The target is a DUF4442 domain-containing protein from Actinomycetes.

Target sequence: MAATVPMAATLSIEFLETTAEHAVARLPDRPAYHNHVGGPHAGAMFTLAETASGAVVLAAFADRLSQAVPLAVRAEIGYRKLAMGPVTATARLGRPAADVIAELDRGERPEFPVTVAIRREDGAVTGEMSIVWTLRPNG

Starting minibinder: DDEVVIIVRVGNYKFILRIFEDKDGKLRAHLEIYKYDKKKGEYVLIFEKEEEISEGEIDLTIPAFLYLVDLFIVQ

All structures and changes in binding here come from computation, not measurement.

The first candidate carries I7M, and its complex with the target is likely looser than the starting design's. Binder Ile7 sits in the first strand, making backbone hydrogen bonds to target Ala75 and Ile77 while its side chain rests against Glu76. The mutant cannot be placed reliably on the target. Beta-branched residues favor strands, so flexible methionine may support this pairing less well.

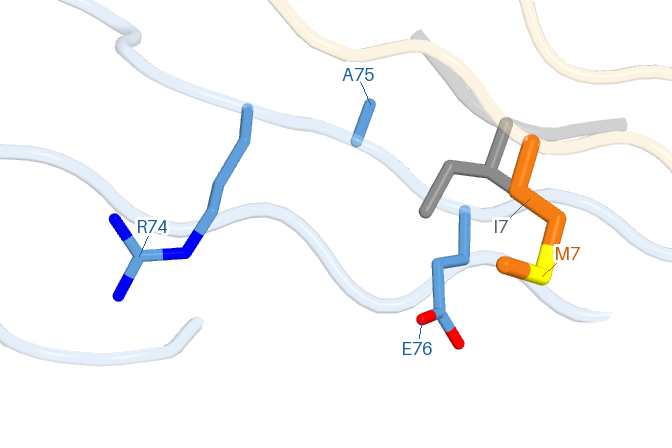
I7M near target Arg74, Ala75 and Glu76, with the old side chain in gray, the new in orange and target residues in blue. The close-ups each come from a single predicted structure, whose polar contacts are dashed; a bond that most other predictions lack is treated as absent in the text.

D2S/V4A/D70S is predicted to be unfavorable for binding. Binder Asp2 forms a salt bridge with target Arg109, and Val4 grazes target Val73. On the binder's helix, Asp70 hydrogen-bonds to target Asn35, His41 and the Ala42 backbone. No dependable pose emerges, and losing either carboxylate could be responsible.

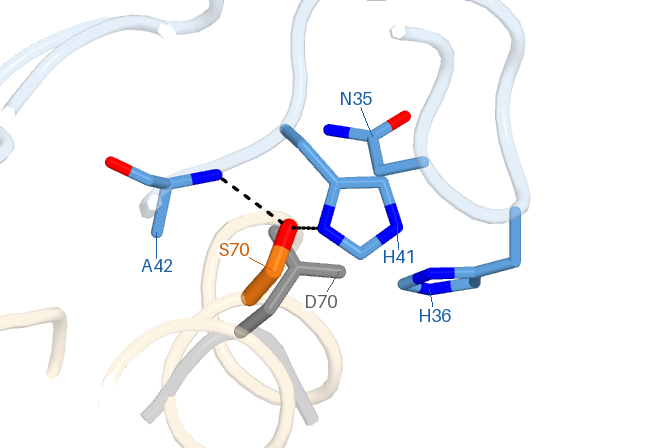
D70S beside target Asn35, His36, His41 and Ala42.

For R9I/L66I/D70M, the computed verdict is strongly destabilizing. Binder Arg9 pairs its backbone with target Ile77 and Tyr79 and forms a salt bridge with Glu76, while binder Leu66 lies against target Gly43 and Phe46. The new pose is uncertain, but isoleucine cannot keep that salt bridge, and methionine is a poor substitute for Asp70's hydrogen-bonding carboxylate.

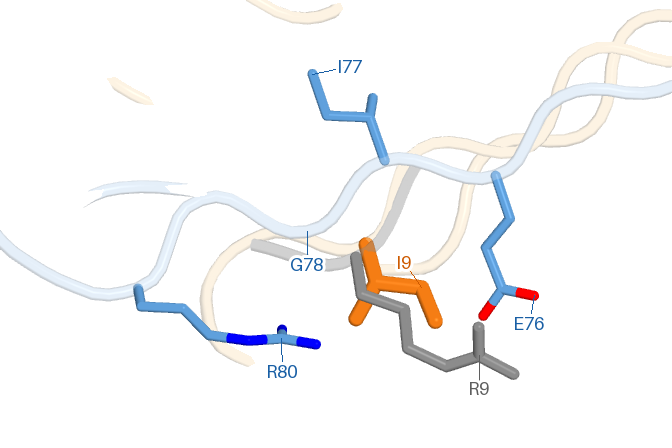
R9I with target Glu76, Ile77, Gly78 and Arg80.

The D2L/E3P/I7E form is expected to perform far worse than the current lead, still the starting design. Its placement is unresolved, leaving several suspects. Leu2 cannot pair with target Arg109, proline restricts the loop just before the binder's first strand, and Glu7 would put a negative charge beside target Glu76.

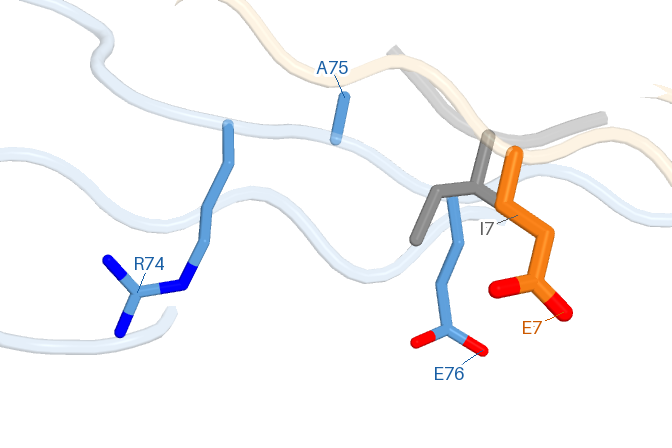
I7E next to target Arg74, Ala75 and Glu76.

If the binder acquires I7Y/R9K/D70L, the complex is predicted to be much less stable. The model finds no convincing arrangement. Lysine keeps the charge at binder position 9, but tyrosine adds bulk beside target Glu76, and leucine cannot reproduce Asp70's side-chain hydrogen bonds.

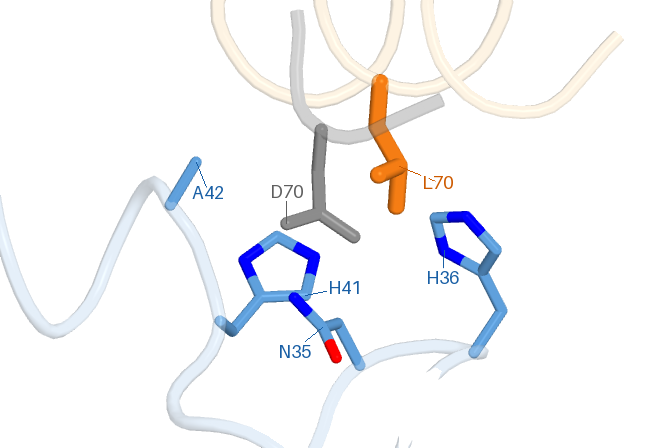
D70L, overlaid on the earlier design's pose, with target Asn35, His36, His41 and Ala42.

With I7M/R9A/D70G, the complex is likely far looser, and its geometry is again unclear. I7M is already unfavorable alone. The other mutations remove the binder side chains that engage target Glu76, Asn35 and His41, and glycine may also weaken the helix.

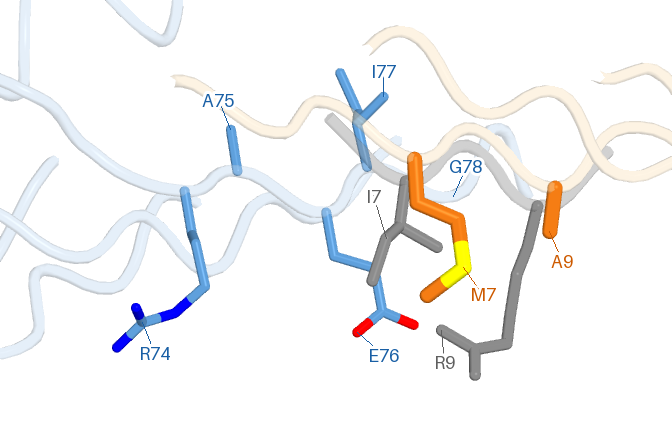
I7M and R9A along target Arg74, Ala75, Glu76, Ile77 and Gly78.

I7Y/V10W/I73Y is modelled as highly unfavorable for binding. Binder Val10 leans on target Tyr79, while binder Ile73 contacts target Ala42 and makes a backbone hydrogen bond to His36. Three large aromatics may crowd the interface, though there is no trustworthy pose to check this against.

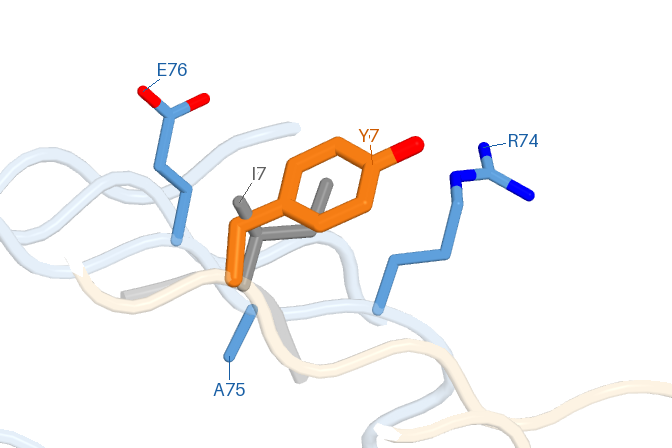
I7Y alongside target Arg74, Ala75 and Glu76.

The predicted verdict on E3N is neutral. This binder loop residue only brushes target Val73 as either glutamate or asparagine, so its charge seems to matter little. The starting design remains the lead.

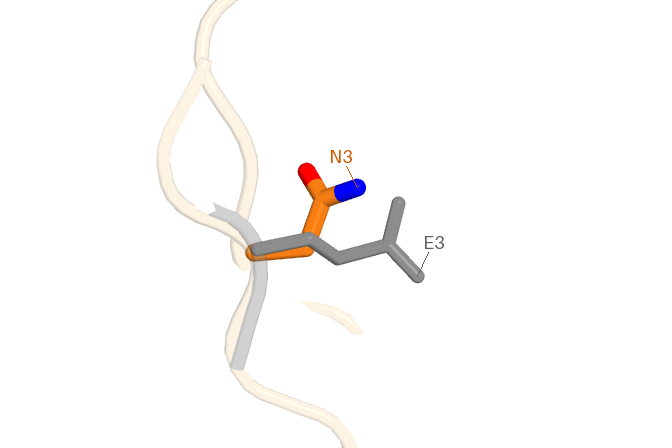
E3N, with no target residue near enough to be drawn.

The V8A form is predicted to perform far better than the current lead. Binder Val8 presses against target Ile77 and Tyr79, whereas alanine hardly reaches them. Reduced contact does not itself explain a gain, but a smaller side chain may relieve crowding and let the neighboring strand and helix settle. This candidate becomes the lead.

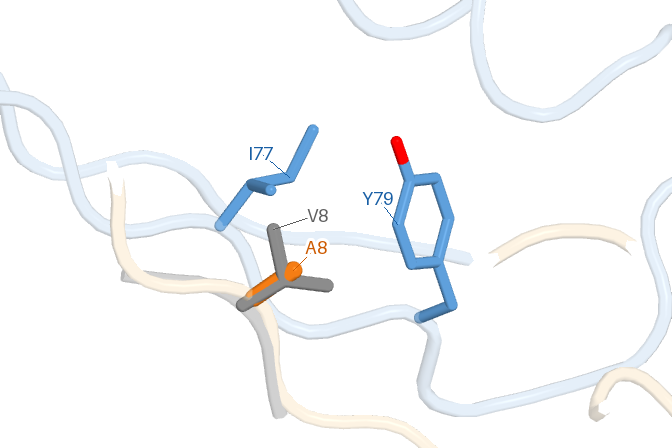
V8A facing target Ile77 and Tyr79.

Adding V4L/I6V/L66F is expected to make the complex more stable. Binder Leu4 now sits firmly against target Val73, and Val6 keeps the contact with target Phe46. Phe66 reaches beyond target Gly43 and Phe46 to Ala42, Ile77 and Tyr79, although binder Tyr67 loses most of its contact with target His41. An aromatic ring filling this hydrophobic patch is an appealing explanation, but its effect is not isolated. All three mutations carry forward.

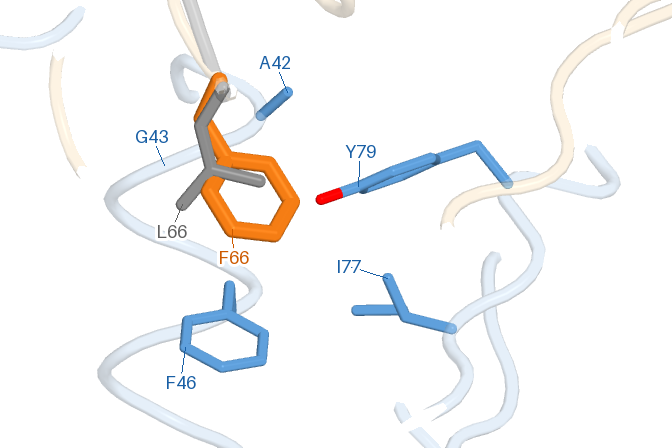
L66F among target Ala42, Gly43, Phe46, Ile77 and Tyr79.

The complex with the binder bearing V5I/Y34F/L71K is likely tighter than with the current lead. Binder Ile5 keeps valine's backbone hydrogen bonds to target Val73 and Ala75 and its contact with Arg74. Binder position 34 makes no lasting target contact, and position 71 only skims target His36, before and after. The contacts leave the gain unexplained, and all three mutations are kept.

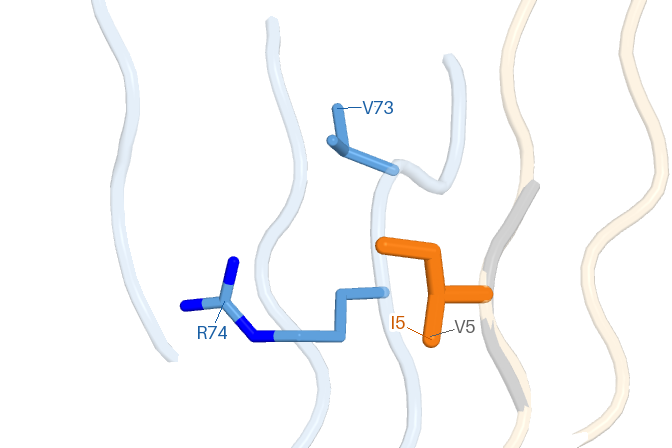
V5I beside target Val73 and Arg74.

L4V/V69M/K71N is computed to be very unfavorable for binding. Binder Val4 has only glancing contact with target Ala72 and Val73, Met69 still meets target Tyr79, and Asn71 drifts from target His36. Binder Asp70 trades its hydrogen bond to target Asn35 for one to His41, and binder Ile73 loses its bond to target His36. New contacts from binder Ile62 and Val74, to target Phe46 and His36 respectively, apparently fail to compensate. The lead is unchanged.

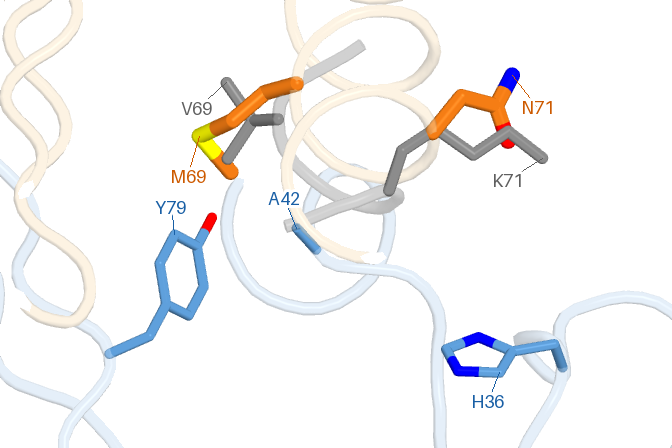
V69M and K71N with target His36, Ala42 and Tyr79.

For D1S/Y67D, the modelled verdict is stabilizing. Binder Tyr67 has only marginal contact with target His41, but aspartate hydrogen-bonds to it, and binder Gln75 gains a contact with target Leu82. Position 1 stays clear of the target, so the new hydrogen bond is the likelier cause, though the mutations are only tested together. Both join the lead.

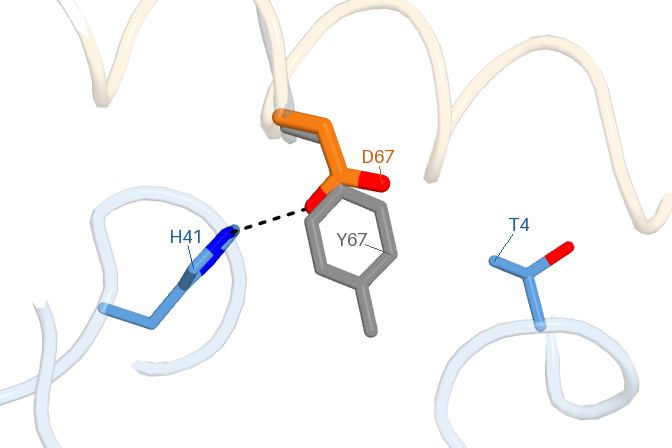
Y67D near target Thr4 and His41.

The V6I form is predicted to perform on a par with the current lead. Either residue contacts target Phe46, though with isoleucine, binder Phe66 loses touch with target Ile77. This reversal suggests that I6V contributed little to the earlier gain. Val6 stays.

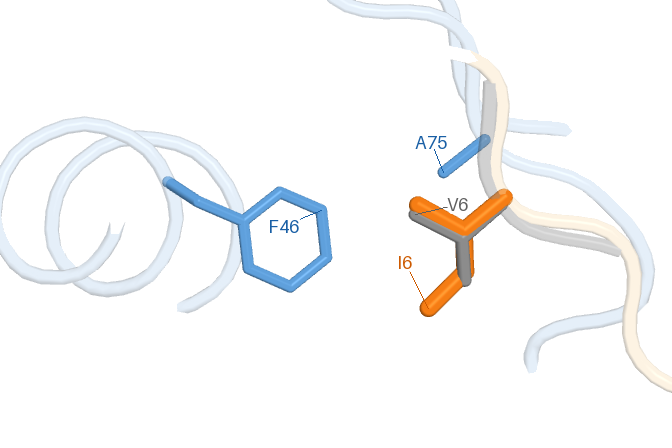
V6I with target Phe46 and Ala75.

Given I62L/F66Y/D70Q, the complex is expected to be much less stable. Binder Leu62 picks up a contact with target Thr4, but Tyr66 loses target Ile77 and Tyr79, perhaps because its hydroxyl suits that hydrophobic patch poorly. Binder Gln70 keeps the hydrogen bond to the target's Ala42 backbone but not the one to Asn35, and binder Ile73's bond to target His36 also goes. None of these mutations is kept.

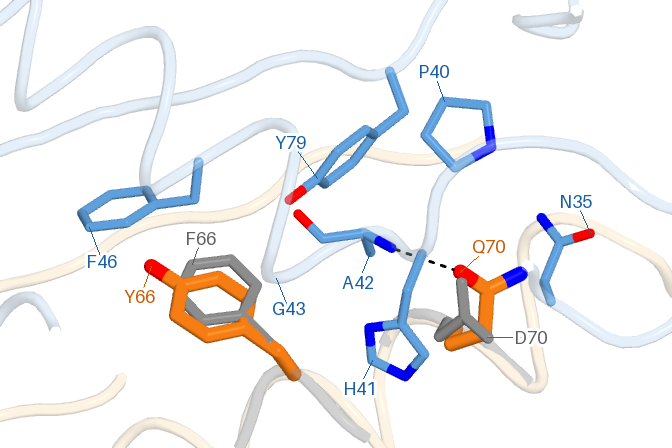
F66Y and D70Q amid target Asn35, Pro40, His41, Ala42, Gly43, Phe46 and Tyr79.

With R9K/P63N/F66W, the complex is likely looser than with the current lead. Binder Lys9 preserves the strand pairing and the salt bridge to target Glu76, Trp66 touches the same target residues as phenylalanine, and position 63 stays off the interface. The contacts offer no clear cause, although tryptophan may be too bulky or losing proline may alter the helix.

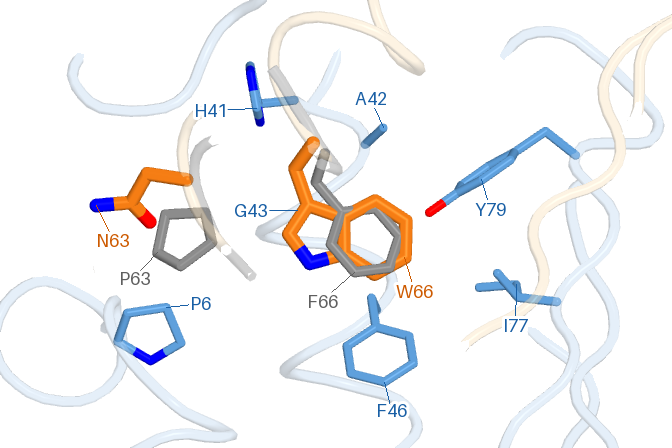
F66W and P63N with target Pro6, His41, Ala42, Gly43, Phe46, Ile77 and Tyr79.

The best design overall combines D1S/V4L/V5I/I6V/V8A/Y34F/L66F/Y67D/L71K and is predicted to bind far better than the start, with a confidently modelled interface.

Final sequence: SDELIVIARVGNYKFILRIFEDKDGKLRAHLEIFKYDKKKGEYVLIFEKEEEISEGEIDLTIPAFFDLVDKFIVQ

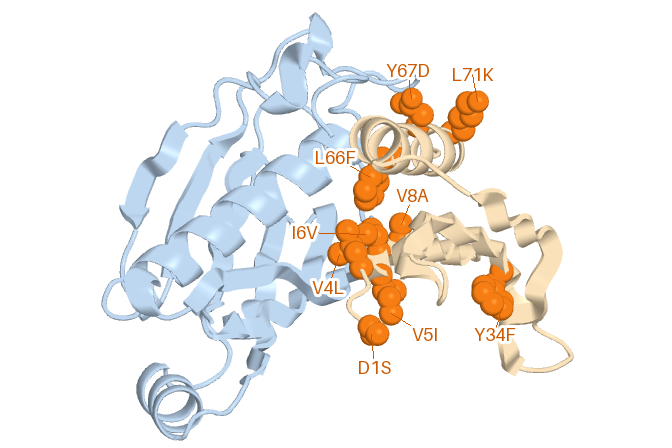
The final complex, with the target in pale blue, the binder in pale orange and side chains that differ from the start as orange spheres.

The predictions favor a binder that pairs a strand with target residues 73 to 79, using the backbone at binder positions 5, 7 and 9. They prefer beta-branched isoleucine over methionine at 7 and small alanine at 8, with either valine or isoleucine at 6 against target Phe46. The best design also keeps Asp2 opposite target Arg109, Arg9 opposite target Glu76, and valines at 10 and 69 against target Tyr79.

On the binder's helix, the predictions favor phenylalanine at 66 for the patch around target Phe46, Ile77 and Tyr79. Short, acidic hydrogen-bond acceptors at 67 and 70 suit target His41, Asn35 and the Ala42 backbone, while binder Ile73 holds target His36 through its backbone.

The changes to avoid are replacing binder Asp70, putting tyrosine or tryptophan at 66, and crowding the strand with aromatics. Each appears only in candidates predicted to bind worse, though always alongside other mutations, so the individual blame is uncertain.